User: The target is superoxide dismutase from Flavobacteriaceae.

Target sequence: METIKLKISLESKGERQSKGVAYFKQEGETVYFDAKTKGLTPGTHAIHIHEKADCASPDGKSAGGHWNPTFENHGQWGSEKGYHKGDIGNFTVDKNGIGAISMSTDQWCIGCDDPAKNILGKAVIIHQGEDDLSSQPSGAAGARVSCGGIIQ

Starting minibinder: QIPFSPEKEALLRRFRAAKAAGDDDAAIDILLELMELAEDEEQMQYFISLFDSYVAGMRRRNQ

Modelled complex:
Amino acid sequence: METIKLKISLESKGERQSKGVAYFKQEGETVYFDAKTKGLTPGTHAIHIHEKADCASPDGKSAGGHWNPTFENHGQWGSEKGYHKGDIGNFTVDKNGIGAISMSTDQWCIGCDDPAKNILGKAVIIHQGEDDLSSQPSGAAGARVSCGGIIQ
Amino acid sequence: QIPFSPEKEALLRRFRAAKAAGDDDAAIDILLELMELAEDEEQMQYFISLFDSYVAGMRRRNQ
Repeated sequence: METIKLKISLESKGERQSKGVAYFKQEGETVYFDAKTKGLTPGTHAIHIHEKADCASPDGKSAGGHWNPTFENHGQWGSEKGYHKGDIGNFTVDKNGIGAISMSTDQWCIGCDDPAKNILGKAVIIHQGEDDLSSQPSGAAGARVSCGGIIQ
Repeated sequence: QIPFSPEKEALLRRFRAAKAAGDDDAAIDILLELMELAEDEEQMQYFISLFDSYVAGMRRRNQ
């Protein structure tokens, strides 16, 4: 069975210069995600999947809102109270400005026919602030500082 | 063994030079560029492991 893979360049948004790479790999029903970043401010940053692979606007808002194909509340990944399919969560950027996050899930697919799973055409967005894991619609995470389109 | 194109081999040489010089900013830039140029799963996992190993060492030095 062939493995499906995507590499995503993460470009800076706003005034701060950052860069990164995100990598998605699908094996069977599981999608693995790995992202590496530099140049972000130290501390906790939210990371989400957004509606559109469109990083053209300087503020990253061209990517639209959180990817929420099941019309649930924003929340912590896996919460019984609901969460968006794009609600990856938070990760830590160290004092050198270096961040890394990895996860895996059966809730996504790369290019399948299920619109509630298919991540193609969406965007990875990193926010300046932390996701409080409860505020609607986006966890009060603030400005978008990094964006990458999930395209083949 | 992981065969690399001449371009990736040149970047690996530059990475080793940046590491030896203690230029962490350049080293990280090169590792991200290598990940963007990975052609298959084996290359990607190798470059991710180089990134993680380098950052772990960097954190010990800069603690």

Advisor: Every structure and binding outcome discussed here is computed, and none comes from an experiment.

User: The starting design is the template. What comes of M35Q, E36G and D52K? M35 rests on target V21 and K36, E36 touches V21 and K7, and D52 forms a salt bridge with K36.

Advisor: The variant is predicted to bind worse. Q35 hydrogen-bonds to target K36, but G36 leaves V21 and K52 has no stable partner. Placing a positive charge near that lysine probably contributes.

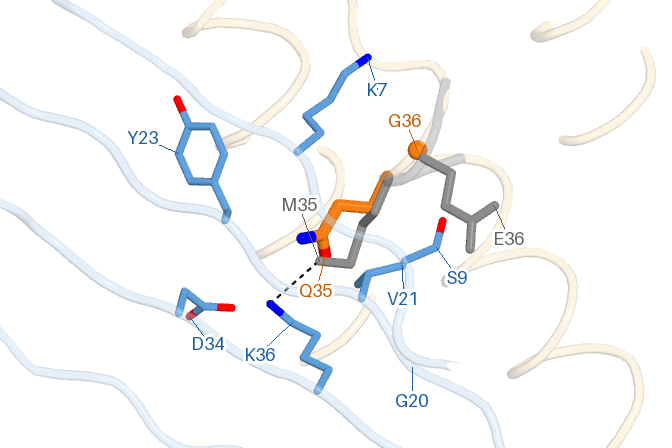
M35Q and E36G near target K7, V21 and K36, with old side chains gray, new ones orange and target residues blue. These views use one predicted model apiece and draw its polar contacts as dashes; the text follows the consensus of the predictions, so the two can differ.

User: What about D52G with R59F? D52 and R59 form salt bridges with target K36 and D94, respectively.

Advisor: The predicted effect is negative. G52 loses contact and F59 leans on target K95, which apparently cannot replace two charge pairs.

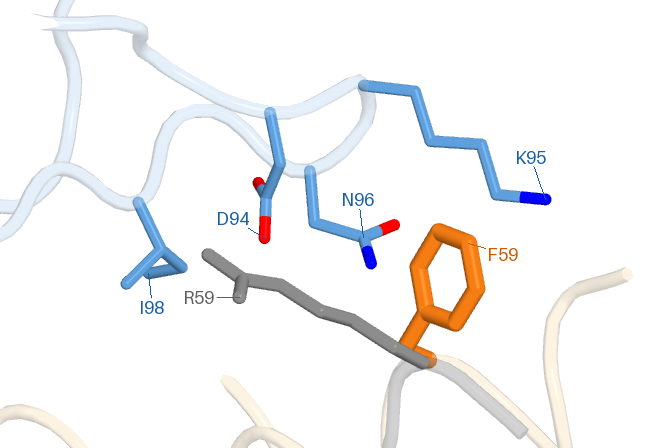
R59F beside target D94, K95 and N96.

User: Next are Q45F and V55N. Q45 grazes target Y23, and V55 packs against I98.

Advisor: This variant ranks lower. F45 finds no partner, and N55 only brushes target D94, I98 and A100, perhaps because an amide suits that greasy spot poorly. Binder E41 also loses its hydrogen bond to target Y23.

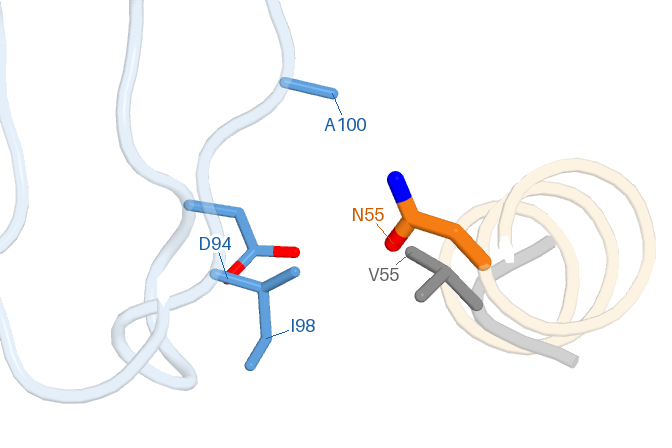
V55N with target D94, I98 and A100.

User: How do M44Y, F51Y and M58T fare? M44 lies on target K7 and Y23, F51 on K36 and I98, and M58 on N96.

Advisor: They are predicted to be strongly deleterious. Y44 adds a hydrogen bond to target D34, but Y51 leaves I98 and T58 hardly reaches N96. Threonine may be too short, and the new hydroxyl at 51 may be awkward to accommodate.

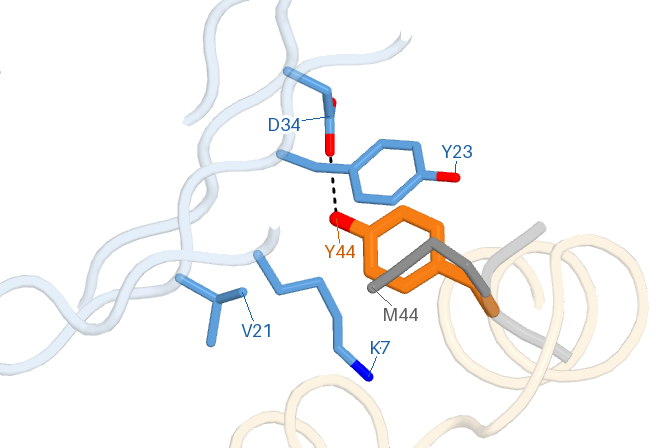
M44Y among target K7, V21, Y23 and D34.

User: Suppose F51Y comes with E36R and M44Q. F51 touches target K36 and I98, E36 touches K7 and V21, and M44 covers K7 and Y23.

Advisor: The combination is predicted to be harmful. Y51 retains only target K36 and Q44 only Y23. R36 keeps its backbone hydrogen bond to target K7, but it and binder M35 both leave V21. Thinner nonpolar packing is a plausible cause.

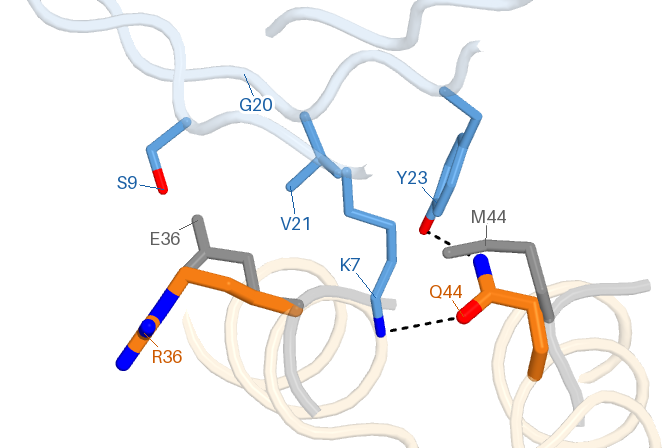
E36R and M44Q near target K7, V21 and Y23.

User: And D25N with F51I? D25 holds target K38 through a salt bridge and a backbone hydrogen bond, while F51 sits on K36 and I98.

Advisor: The pair ranks lower. N25 still hydrogen-bonds to target K38 but has no charge, and I51 touches only K36. The lost charge or isoleucine's branched shape could be responsible.

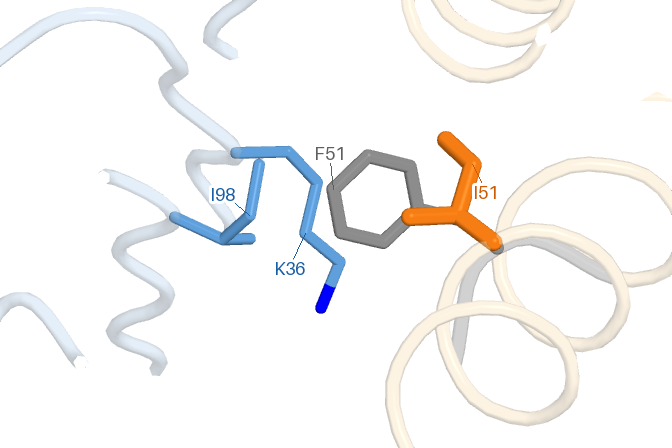
F51I beside target K36 and I98.

User: Take D25Q, D29E and D52Y. The aspartates pair with target lysines: D25 with K38, D29 with K19 and K38, and D52 with K36.

Advisor: Binding is predicted to be worse. Q25 turns to the backbone of target N96, and E29 keeps only the K19 salt bridge. Y52 packs on target K36 and A100 and hydrogen-bonds to D34, which seems insufficient with neither K36 nor K38 paired to an acid.

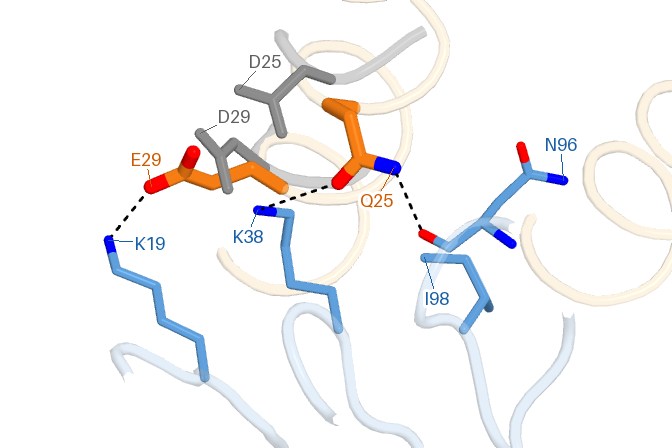
D29E and D25Q near target K19, K38 and N96.

User: What happens with L32W, M58Q and N62S? L32 nestles among target K19, G20, V21, K36 and K38, M58 rests on N96, and N62 makes a backbone hydrogen bond with K95.

Advisor: The predicted effect is negative. W32 adds target T37 and Q58 stays on N96, but S62 loses the hydrogen bond. Binder D25 and I28 both let go of target K38, suggesting that tryptophan crowds its neighbors away.

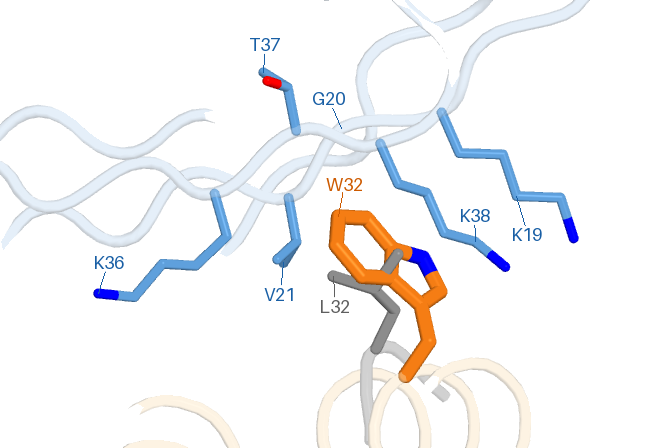
L32W among target K19, G20, V21, K36, T37 and K38.

User: Consider I28T, L32M and F51R. I28 touches target K38 and I98, L32 the patch around G20, and F51 both K36 and I98.

Advisor: The variant ranks far lower, and no reliable bound arrangement emerges. Contacts therefore cannot explain it, though arginine near target K36 could be repelled.

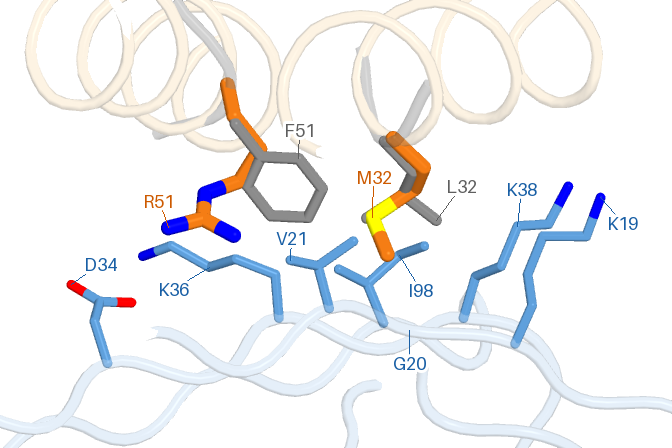
L32M and F51R near target V21, K36 and I98, with the variant overlaid on the earlier design's pose.

User: How about E36M and D40T? E36 touches target V21 and hydrogen-bonds to K7 through its backbone, while the binder's loop residue D40 has no stable contact.

Advisor: These edits are predicted to be beneficial, and the variant becomes the template. M36 keeps the hydrogen bond and packs against target K7, I8 and V21, whereas T40 just skims K5. Methionine's long nonpolar chain likely covers this strand surface better, although the two edits are not separated.

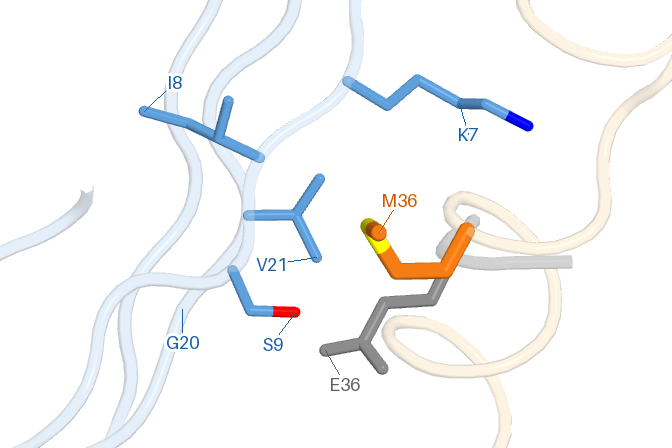
E36M with target K7, I8 and V21.

User: Now come A10R, I48M and V55A. Binder A10 makes no lasting contact, I48 now only grazes target Y23, D34 and K36, and V55 rests on I98.

Advisor: The variant is predicted to bind better, so all three edits enter the template. M48 packs against target D34 and K36, A55 still meets I98, and R10 stays off the target. Methionine's longer reach may fill a gap that isoleucine leaves.

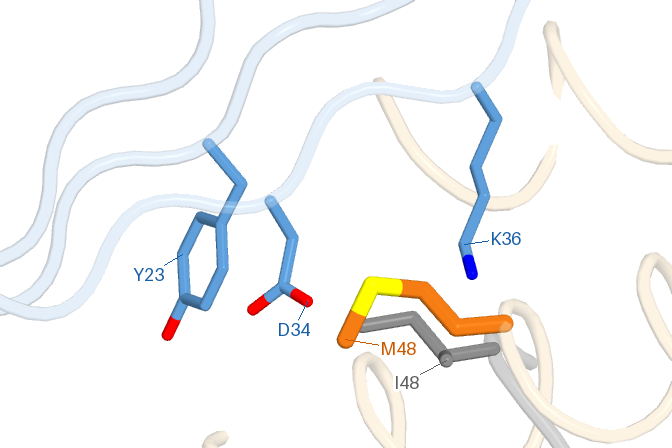
I48M beside target Y23, D34 and K36.

User: What of D25Q, I28Y and D29E? All three original residues contact target K38, with I28 also on I98 and D29 on K19.

Advisor: The predicted effect is neutral, and the template stays. Q25 hydrogen-bonds to target K38, Y28 preserves the packing, and E29 keeps a salt bridge to K38 but not K19. One acid on K38 may be enough.

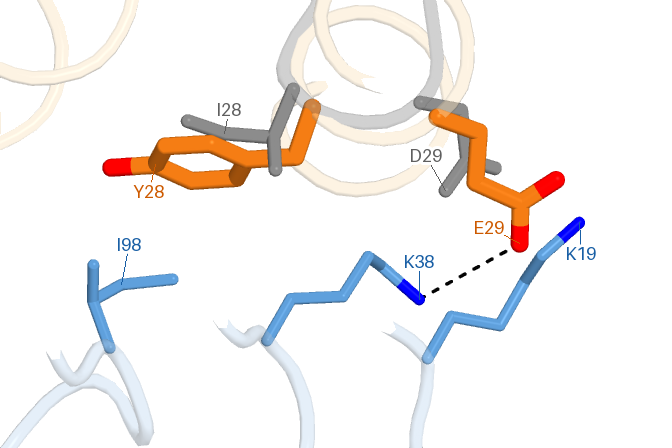
D29E and I28Y with target K19, K38 and I98.

User: And L32I, E41D and A55S? L32 covers the patch around target G20, E41 bonds to Y23 and K25, and A55 touches I98.

Advisor: They are predicted to be harmless, with no gain to carry forward. I32 loses target V21 and K36, D41 keeps both bonds while nearing the like-charged E27, and S55 stays on I98. These modest changes appear to preserve enough of the fit.

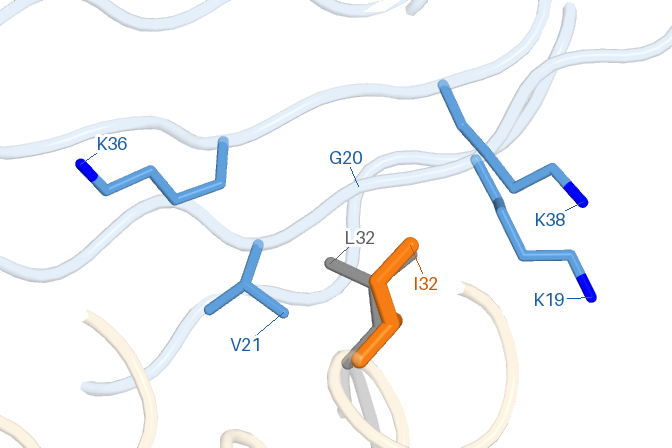
L32I among target K19, G20, V21, K36 and K38.

User: What follows from M48I with F51N? M48 lies on target D34 and K36, and F51 on K36 and I98.

Advisor: The predicted effect is strongly negative. I48 retains only target D34 and N51 only K36. Together they probably strip nonpolar cover from the hydrocarbon stem of that lysine.

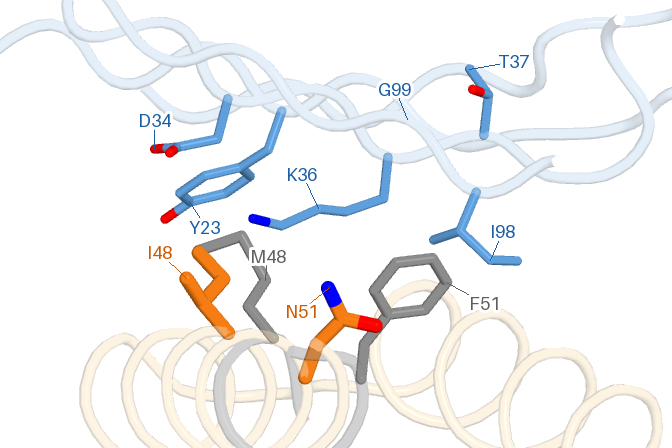
F51N and M48I near target D34, K36 and I98.

User: How do T40Q and N62Q compare? T40 skims target K5, and N62 hydrogen-bonds to K95 and N96.

Advisor: The variant ranks about level, leaving the template unchanged. Q40 also skims target K5, while Q62 keeps the N96 bond and packs on K95. Both sites seem to accept another polar side chain.

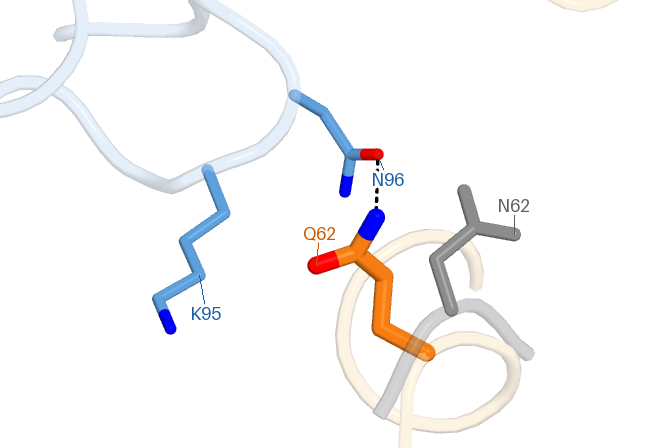
N62Q beside target K95 and N96.

User: Next are E7R, K8Q and F51L. Binder E7 and K8 have no steady partners, and F51 touches target K36 and I98.

Advisor: The set is predicted to be helpful and becomes the template. R7 and Q8 remain off the target, and L51 touches only K36, so contacts do not explain the gain. Leucine may fit more comfortably, or the other edits may act indirectly. Losing target I98 here is evidently affordable, so that alone is unlikely to explain the earlier results at 51.

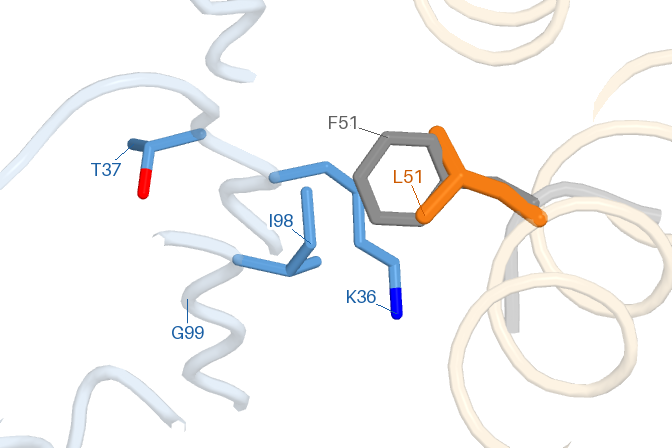
F51L with target K36, T37 and I98.

User: What about L32K, L51K and R59E? Both leucines touch target K36, L32 also covers the G20 patch, and R59 pairs with D94.

Advisor: They are predicted to be severely harmful, with no dependable binding pose to inspect. Each edit would put a charge near a like charge on the target, so repulsion is a reasonable guess.

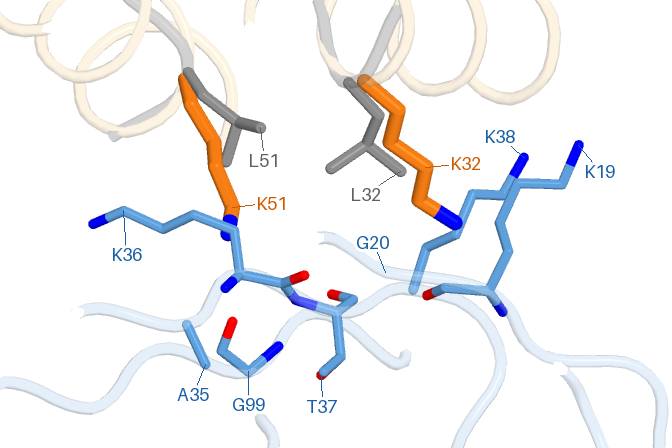
L32K and L51K near target K19, K36 and K38, with the variant overlaid on the earlier design's pose.

User: And L51Q with M58T? L51 rests on target K36, while M58 packs against N96 and forms a backbone hydrogen bond with it.

Advisor: The variant ranks much lower. The binder shifts, Q51 only brushes target K36 and I98, and T58 makes a backbone-to-backbone hydrogen bond with S102. Removing two nonpolar side chains may let the helix slide.

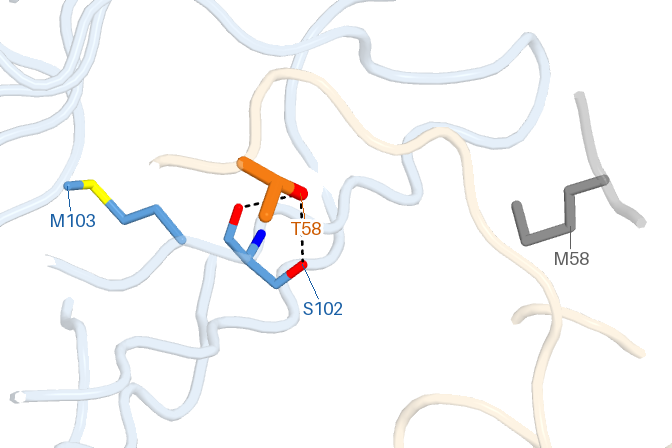
M58T near target S102 and M103, with the old binder overlaid on the new pose.

User: Which design comes out best, and what does this target want?

Advisor: The best carries E7R, K8Q, A10R, E36M, D40T, I48M, F51L and V55A. It is predicted to bind far better than the starting design, with a confidently modelled interface.

Final sequence: QIPFSPRQERLLRRFRAAKAAGDDDAAIDILLELMMLAETEEQMQYFMSLLDSYAAGMRRRNQ

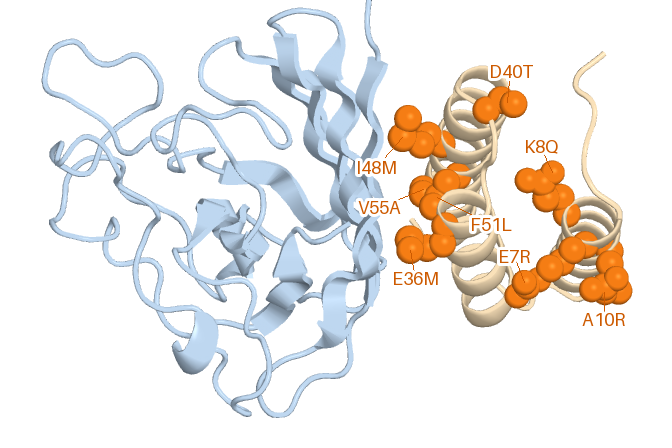
The final complex, with the target pale blue, the binder pale orange and side chains that differ from the start as orange spheres.

The predictions favor nonpolar side chains on the binder's second and third helices, laid across the target's strands and lysine stems. These include leucine or isoleucine at 32 near target G20, methionine at 36 on K7, I8 and V21, and methionine at 48 and leucine at 51 on K36. Binder M35, M44 and M58 extend this packing, and a small residue suffices at 55.

Around it, they favor complementary charges: acids at binder 25 or 29 for target K38, at 41 for K25 and at 52 for K36, plus R59 for D94. An amide at binder 62 suits target N96.

Since edits always come in groups, individual blame is uncertain. The patterns to avoid are polar or charged residues at binder 51, lysine or tryptophan at 32, threonine at 58, and loss of the acid at 52.